# Substitutions at an antibody interface with ThiS

The antibody Fv studied here covers a patch of β-strands, neighbouring loop and helix residues, and the glycine-rich C-terminal tail of the thiamine biosynthesis protein ThiS from Alicyclobacillus.

Target sequence: MRIRLNGKDVSLPDGMTLRDLVRQYELDGEPVAIERNGQIVDRQAFEAEVIQDGDVIEMVRFVGGG

Starting design: VH: QVQLQESGPGLVKPSETLSLTCTVSGGSVSSGKSYLGWIRQPPGKGLEWIGSIDSSGSTDYNPSLKSRVTISVDTSKNQFSLKMNSMTAADTAVYYCARAGPDDDDNPVIREIKVLDYWGQGTLVTVSS VL: QSALTQPPSVSGAPGQRVAISCTGSSAGSGGGSFEHWYQQLPRTAPKLLIYGNIFRASGVPDRFSGSQSGTSASLVITGLQPEDEADYFCQSTPFRPPYSVFGTGTKVTVL

In silico complex, binder last:
């Protein structure tokens, strides 16, 4: 499938979850936020949220805040 | 641990240049991927972001102020500075320096958002003839 | 340039819940920015409370929480205490380049 991640086109395997995406970028356990198609996704939902073709995803890590 | 302290003149005449310095202690202005910013607050009003400088020396400025603002770092003194030209009465404000915490992450793909978690006490600058 | 809109004031009795909204151009663009919240006690510097919409800064009690929905962000204070009487500012950090915009501020009064 194809998505837009952080303003760039990216190809991903079908069936990949948002948690899989976080792990692919080695961010498990970090203060990470995901916005999918204009909606902030609850961190508890990352494992259940299957990425769809054409998704627009912003994935960020916050630096600061302790 | 990290502490920031603004210093500079409390009074500036109209059309003159403001020069402020922020001294950092308990940490380095150049360590990690530091992110340093200047914010101001007119008396009784809200906060206005002035600009920032990162560890590579790259600056970003508020577009409404960009033409008259310069931010720089002096690593030998562990300081960073604000210069603002052509001061007017509308520039009277408390000026804060601020810093995002250290960042050692070397992941080039992931986007980072810097959050200003350390602030100086602020210094009042009055522009008056 | 355009400050984010916040109510000028909100009030509540001790133990009550108050909510502060933050609305602006970044909130309607579908993924362009993240909101942070600061507390400013009288005659002090702002203190970070919430960053990235939902994360609490170190040492911030869990009675402070943040959320973002559509065109707005919110700060919620539950179990309101007298020491919560302060000004509260939202900040939007848009996607790069990171021009930061602050909200107009909200005074919280504890009755």
């Amino acid at each position: 499938m194809r998505i837009r991640l952080n303003g760039k086109d990216v190809s991903l395997p079908d069936g990949m979850t948002l948690r899989d995406l976080v792990r692919q970028y080695e961010l498990d356990g970090e203060p990470v936020a995901i916005e999918r198609n204009g909606q902030i996704v609850d961190r508890q939902a990352f494992e259940a949220e299957v990425i769809q073709d054409g998704d627009v995803i912003e994935m960020v890590r916050f630096v600061g805040g302790g | 641990q990290v502490q920031l302290q603004e210093s500079g003149p409390g009074l500036v005449k109209p059309s003159e240049t403001l020069s402020l310095t922020c001294t950092v202690s308990g940490g380095s202005v150049s360590s990690g991927k530091s992110y340093l910013g200047w914010i101001r607050q007119p008396p009784g009003k809200g906060l206005e972001w002035i600009g920032s400088i990162d560890s590579s020396g790259s600056t970003d400025y508020n577009p409404s102020l960009k033409s008259r603002v310069t931010i720089s770092v002096d690593t030998s003194k562990n300081q960073f500075s604000l210069k603002m030209n052509s001061m007017t009465a509308a520039d009277t404000a408390v000026y804060y320096c601020a810093r995002a915490g250290p960042d050692d992450d070397d992941n080039p793909v992931i986007r980072e958002i810097k959050v200003l978690d350390y602030w100086g006490q602020g210094t009042l600058v009055t522009v008056s003839s | 340039q355009s400050a984010l809109t916040q109510p000028p004031s909100v009030s509540g009795a001790p133990g009550q819940r108050v909510a502060i909204s933050c609305t602006g151009s970044s909130a309607g663009s579908g993924g362009g920015s993240f909101e942070h919240w600061y507390q400013q006690l009288p005659r002090t510097a702002p203190k970070l409370l919430i960053y990235g919409n939902i994360f609490r800064a170190s040492g911030v009690p869990d009675r402070f929480s943040g959320s973002q929905s559509g065109t707005s962000a919110s700060l919620v204070i539950t179990g309101l205490q007298p020491e919560d009487e302060a000004d509260y500012f939202c900040q939007s950090t848009p996607f790069r380049p990171p021009y930061s915009v602050f909200g107009t501020g909200t005074k919280v009064t504890v009755l």

Numbering is sequential along each chain. CDR-H3 forms backbone hydrogen bonds with target R61 and V63, while light-chain aromatic residues surround target F62. All structures and binding outcomes are computed, and none is measured. Each round modifies the best design so far, and substitutions carry forward only where stated.

## Round 1

Heavy-chain V115A is paired with light-chain G52N. V115 rests against target F62 and bonds to the V63 backbone, while G52 grazes F62. Benchmarked against the starting design, the variant ranks far lower for predicted binding. No reliable pose emerges; lost packing or crowding around F62 could be responsible.

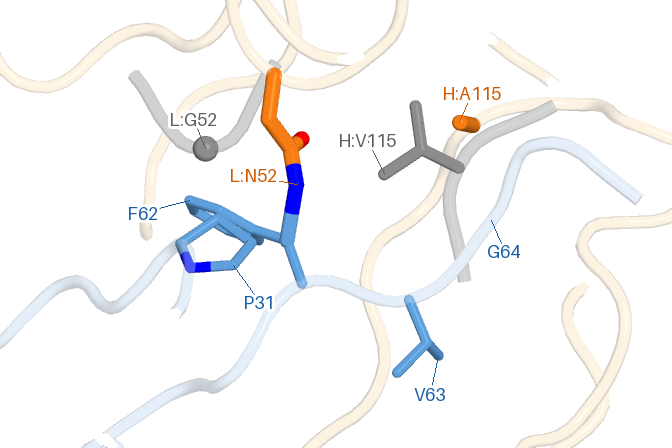
Heavy-chain V115A and light-chain G52N, with old side chains gray, new ones orange, and target P31, F62, V63 and G64 blue. Throughout, dashed lines are the polar contacts of just the one model drawn; the text counts only contacts that most of the models share.

## Round 2

Heavy-chain V109I+I110F accompanies light-chain F55V. On the target, V109 touches Y25; I110 touches Y25, L27 and M59; and F55 touches P31, R43 and F62. Together, the substitutions produce a predicted loss in binding. The pose is uncertain, so no single change can be blamed.

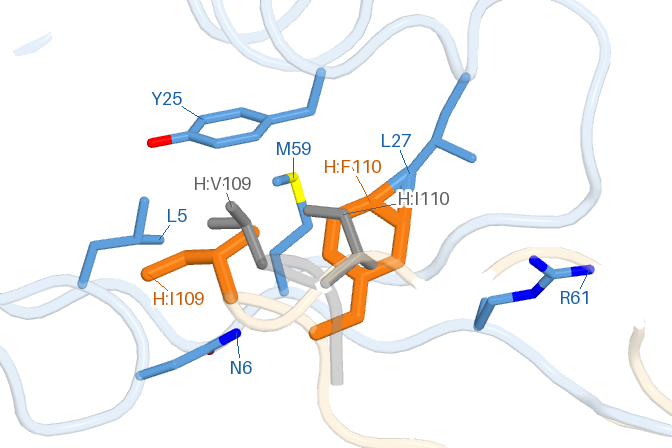
Heavy-chain V109I+I110F with target Y25, L27 and M59.

## Round 3

Light-chain G52I+F95M replaces the glycine beside target F62 and a ring lying on target E58 and V60. Grafting the pair onto the best design so far is predicted to loosen its grip greatly. The geometry is unresolved, but both G52 replacements accompany large losses, suggesting little room there.

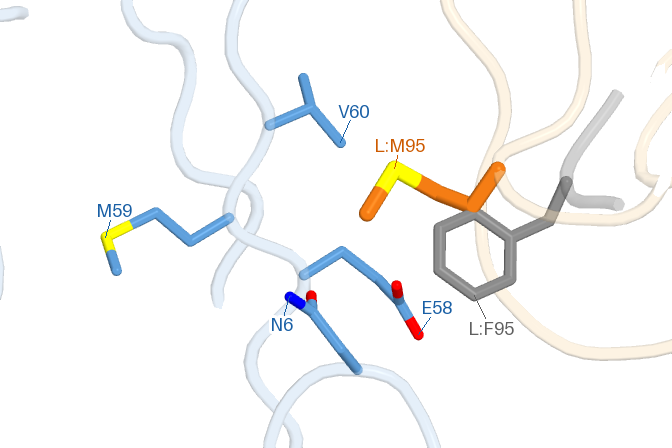
Light-chain F95M, laid onto the earlier design's pose, with target E58, M59 and V60.

## Round 4

Heavy-chain I113W+V115Y enlarges two residues that pair with the target backbone and flank its F62; I113 also touches target V60. One would expect this variant to bind much more weakly. It has no dependable pose, and the bulky rings may obstruct strand pairing.

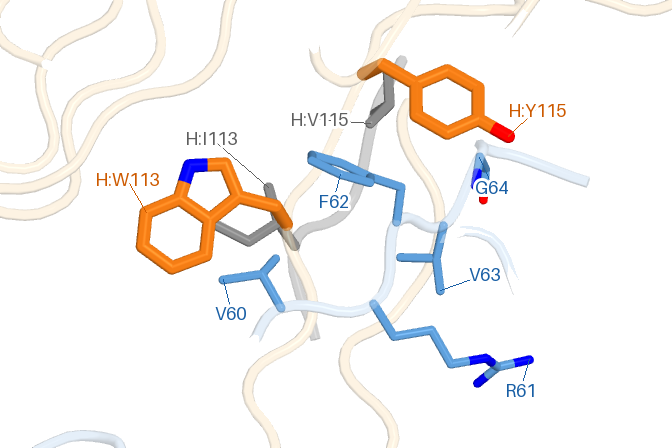
Heavy-chain I113W+V115Y with target V60 through G64.

## Round 5

Heavy-chain D103I+I113W joins light-chain Y51S. D103 forms a salt bridge with target R61, I113 covers target V60 and F62, and Y51 meets target P31, F62 and G65. In the model, the combination appears to impair binding severely. The new contacts are unknown, leaving lost charge, crowding and lost aromatic packing all plausible.

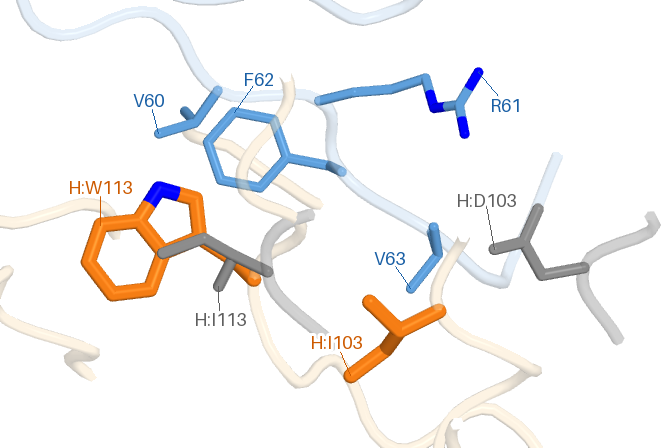
Heavy-chain D103I+I113W with target V60 through V63.

## Round 6

Heavy-chain I113N and light-chain F95K replace two hydrophobic residues touching target V60. With both, the binder is predicted to bind less tightly. N113 keeps the backbone bonds and target F62 contact, and K95 gains a salt bridge to target E35. Neither packs against V60, a loss that may outweigh the new charge pair.

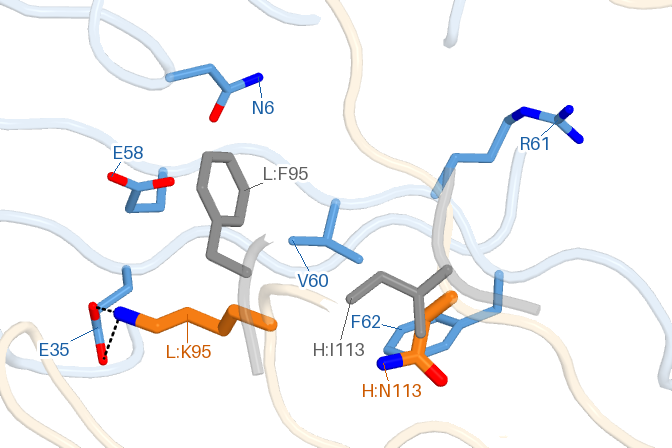
Heavy-chain I113N and light-chain F95K with target E35, E58, V60 and F62.

## Round 7

Light-chain G30P alters a residue that only brushes target G38. Against the best design so far, the variant ranks about equally for predicted binding. The proline makes no lasting target contact, consistent with a peripheral position.

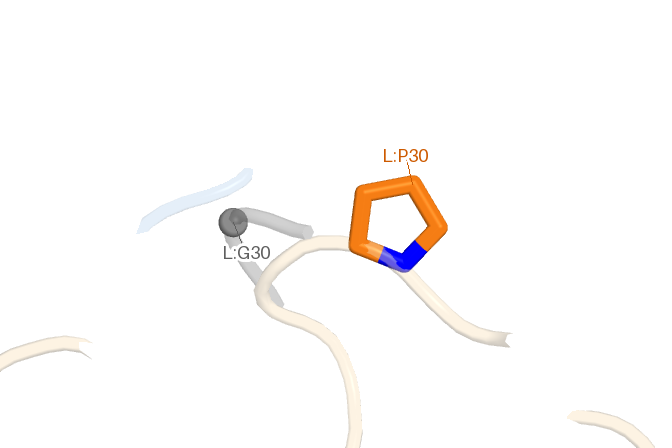
Light-chain G30P, with the old binder laid onto the new pose and no target residue close enough to draw.

## Round 8

Heavy-chain I113T, over target V60 and F62, is combined with light-chain G30A, near target G38. Introduced together, they produce a computed loss in binding. No pose is trustworthy. Since light-chain position 30 tolerates proline, the smaller, more polar threonine is the likelier cause, although it is not tested alone.

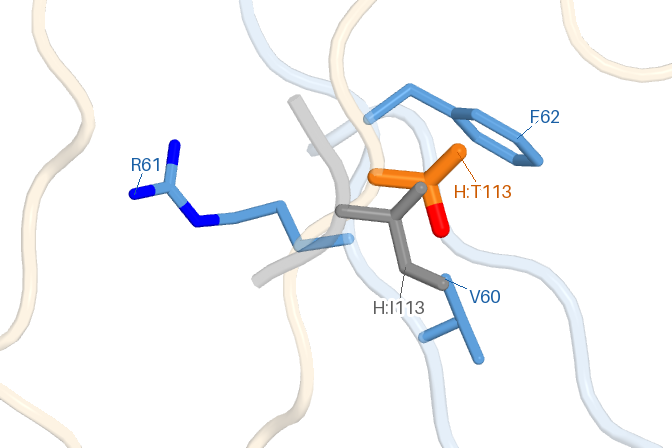
Heavy-chain I113T with target V60, R61 and F62.

## Round 9

Heavy-chain E112D accompanies light-chain I54T. E112 forms a salt bridge with target R61 and touches V63, while I54 leans on target R43. Adding both leaves the modelled grip essentially unchanged. D112 preserves both interactions and T54 loses its contact, suggesting that a shorter acid suffices and that this R43 contact contributes little.

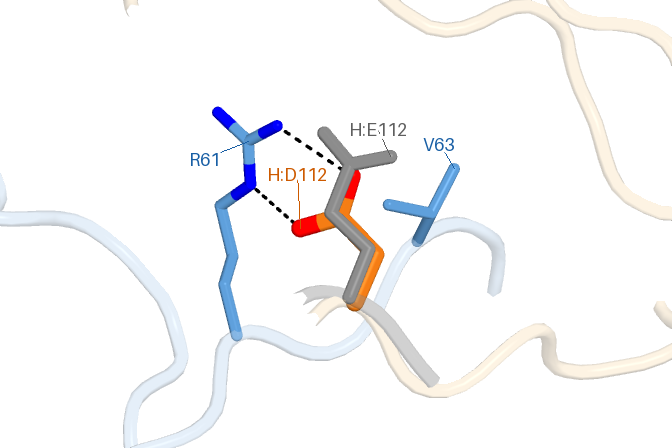
Heavy-chain E112D with target R61 and V63.

## Round 10

Heavy-chain D105E+D106P joins light-chain G31S. D105 forms a salt bridge with target R61, D106 has no stable target partner, and G31 skims target E35. One would expect the variant to bind about as tightly. E105 trades the bridge for a backbone hydrogen bond, P106 stays clear, and S31 remains marginal. Other nearby acids may satisfy R61.

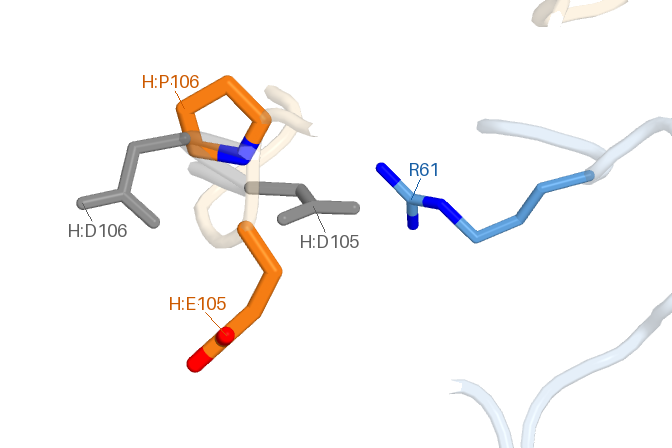
Heavy-chain D105E+D106P with target R61.

## Round 11

Heavy-chain K114F+D117S is combined with light-chain G32T. K114 touches target V63, D117 touches target G64 and bonds to the G65 backbone, and G32 grazes target E35. The set is predicted to improve binding and is carried forward.

F114 stays on V63, while S117 bonds to the G64 backbone and touches G65. T32 gains a hydrogen bond to E35 and packing against target I40. Light-chain A57 and S58 release G65, which light-chain L48 now contacts. A more hydrophobic partner for V63 and the added threonine contacts could both help, but their effects are not separated.

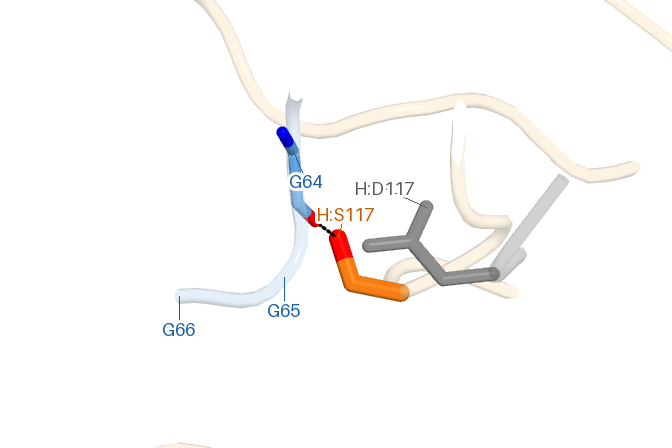
Heavy-chain D117S with target G64, G65 and G66.

## Round 12

Heavy-chain D103E+V109Y+I110W enlarges three residues. D103 pairs with target R61, V109 touches target L5 and Y25, and I110 spans target Y25, L27 and M59 through R61. With these substitutions, the binder is expected to bind less tightly. E103 keeps the salt bridge, but Y109 loses L5 and W110 retains only L27 and R61. The large rings probably fit this hydrophobic patch poorly.

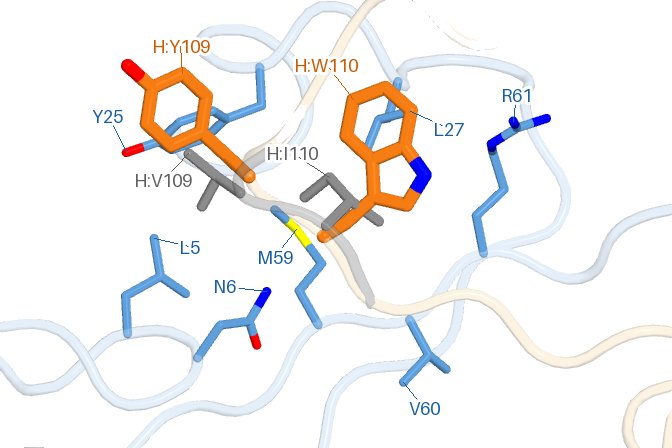
Heavy-chain V109Y+I110W with target L5, Y25, L27, M59 and R61.

## Round 13

Light-chain T32S removes a methyl group from the residue contacting target E35 and I40. Compared with the best design so far, it ranks about equally for computed binding. Serine keeps the E35 hydrogen bond but loses I40, so that packing seems dispensable.

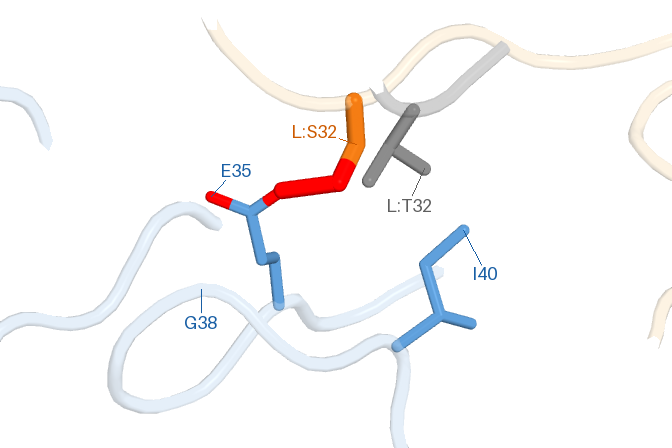
Light-chain T32S with target E35, G38 and I40.

## Round 14

Heavy-chain A100V+F114L changes an alanine at the fringe of target V63 and G64 and the ring resting on V63. The pair produces a predicted loss in binding. Both new residues touch V63, so local contacts do not explain the result. Farther away, heavy-chain V109 loses target L5 and N6, and heavy-chain I110 loses target R61, perhaps reflecting a loop shift.

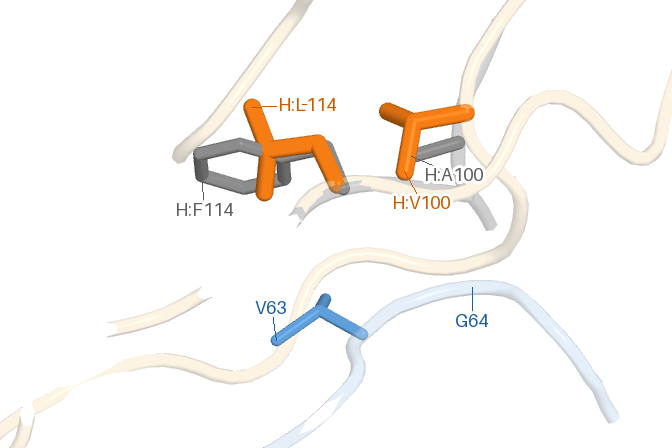
Heavy-chain A100V+F114L with target V63 and G64.

## Round 15

Heavy-chain I113N accompanies light-chain F55W. I113 covers target V60 and F62, and F55 meets target P31, R43 and F62. Grafting both onto the best design so far loosens its predicted grip. N113 again keeps its backbone bonds but loses V60, W55 loses F62, and heavy-chain E112 loses its salt bridge to target R61. Poorer coverage of the hydrophobic strand is a likely reason.

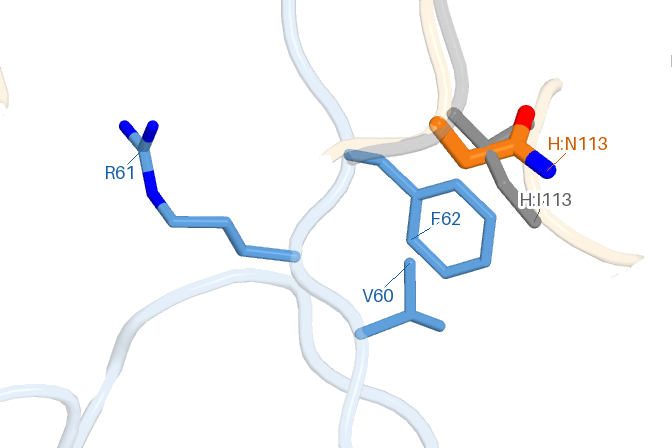
Heavy-chain I113N with target V60, R61 and F62.

## Round 16

Heavy-chain V109G removes the side chain of a residue that touches target L5 and Y25 and makes a backbone hydrogen bond to N6. One would expect the variant to bind more tightly, and it is carried forward. G109 keeps only the hydrogen bond, and heavy-chain I110 loses target V60 and R61. The contacts do not explain the gain; glycine may relieve strain in the loop.

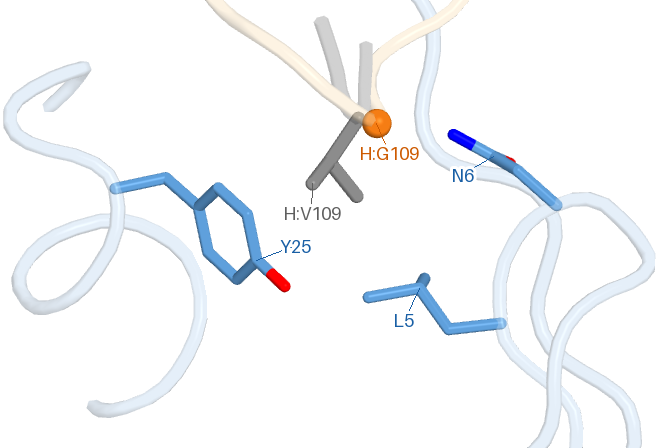
Heavy-chain V109G with target L5, N6 and Y25.

## Round 17

Light-chain P97G replaces a residue with no persistent target contact. In the model, it appears to have essentially no effect on binding. Glycine also stays off the target, suggesting that proline's rigidity is unnecessary here.

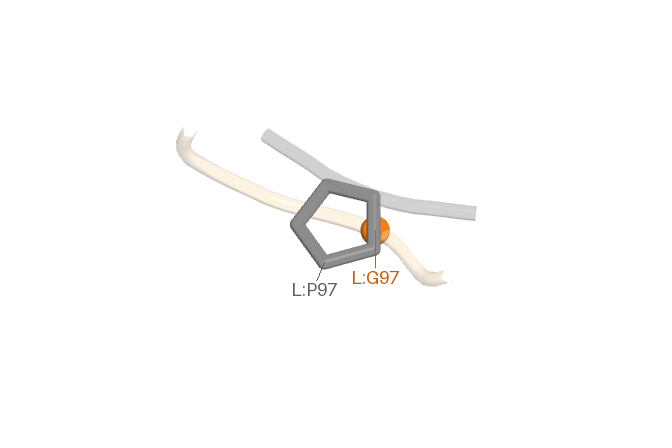
Light-chain P97G, with no target residue close enough to draw.

## Round 18

Heavy-chain N107V is paired with light-chain F95L. N107 lightly brushes target Y25, L27 and R61, while F95 lies on target E58 and V60. With both substitutions, the binder is predicted to bind more tightly, and both are kept.

V107 now packs against Y25, L27 and R61. L95 touches target E35 and E58, and heavy-chain I110 regains V60 and R61. Valine plausibly suits this largely nonpolar patch better than an amide does, although neither substitution is tested alone.

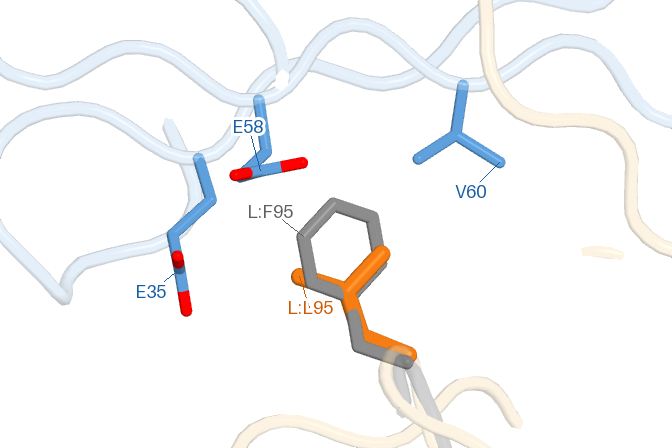
Light-chain F95L with target E35, E58 and V60.

## The resulting design and what the predictions favor

The best design overall carries heavy-chain N107V+V109G+K114F+D117S and light-chain G32T+F95L. It ranks far above the start for predicted binding, with a confidently modelled interface.

Final design: VH: QVQLQESGPGLVKPSETLSLTCTVSGGSVSSGKSYLGWIRQPPGKGLEWIGSIDSSGSTDYNPSLKSRVTISVDTSKNQFSLKMNSMTAADTAVYYCARAGPDDDDVPGIREIFVLSYWGQGTLVTVSS VL: QSALTQPPSVSGAPGQRVAISCTGSSAGSGGTSFEHWYQQLPRTAPKLLIYGNIFRASGVPDRFSGSQSGTSASLVITGLQPEDEADYFCQSTPLRPPYSVFGTGTKVTVL

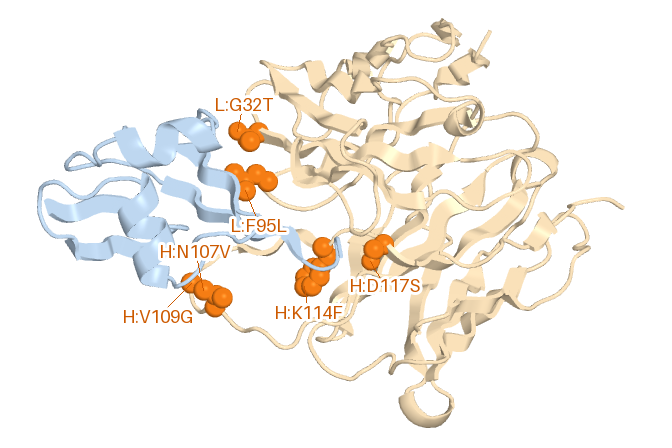
The whole final complex, with the target pale blue, the binder pale orange, and side chains that differ from the start as orange spheres.

The predictions favor a CDR-H3 that pairs with the target strand from M59 to V63 through the backbones of heavy-chain R111, I113 and V115. Aliphatic side chains at heavy-chain 113 and 115 join light-chain F34, H36, Y51 and F55 around target F62, while heavy-chain F114 covers V63. Target Y25 and L27 suit branched hydrophobic residues at heavy-chain 107 and 110, with glycine at 109.

Around this core, the favored design places acids at heavy-chain 103, 105 and 112 beside target R61, and arginines at heavy-chain 111 and light-chain 96 beside target E58. Small hydroxyl side chains at light-chain 32 and heavy-chain 117 bond to target E35 and the tail, respectively.

The evidence on what to avoid comes from combined substitutions and is therefore tentative. The predictions disfavor large aromatics at heavy-chain 109, 110, 113 and 115, polar residues at heavy-chain 113, added bulk at light-chain 52, and changes that thin the packing around target F62.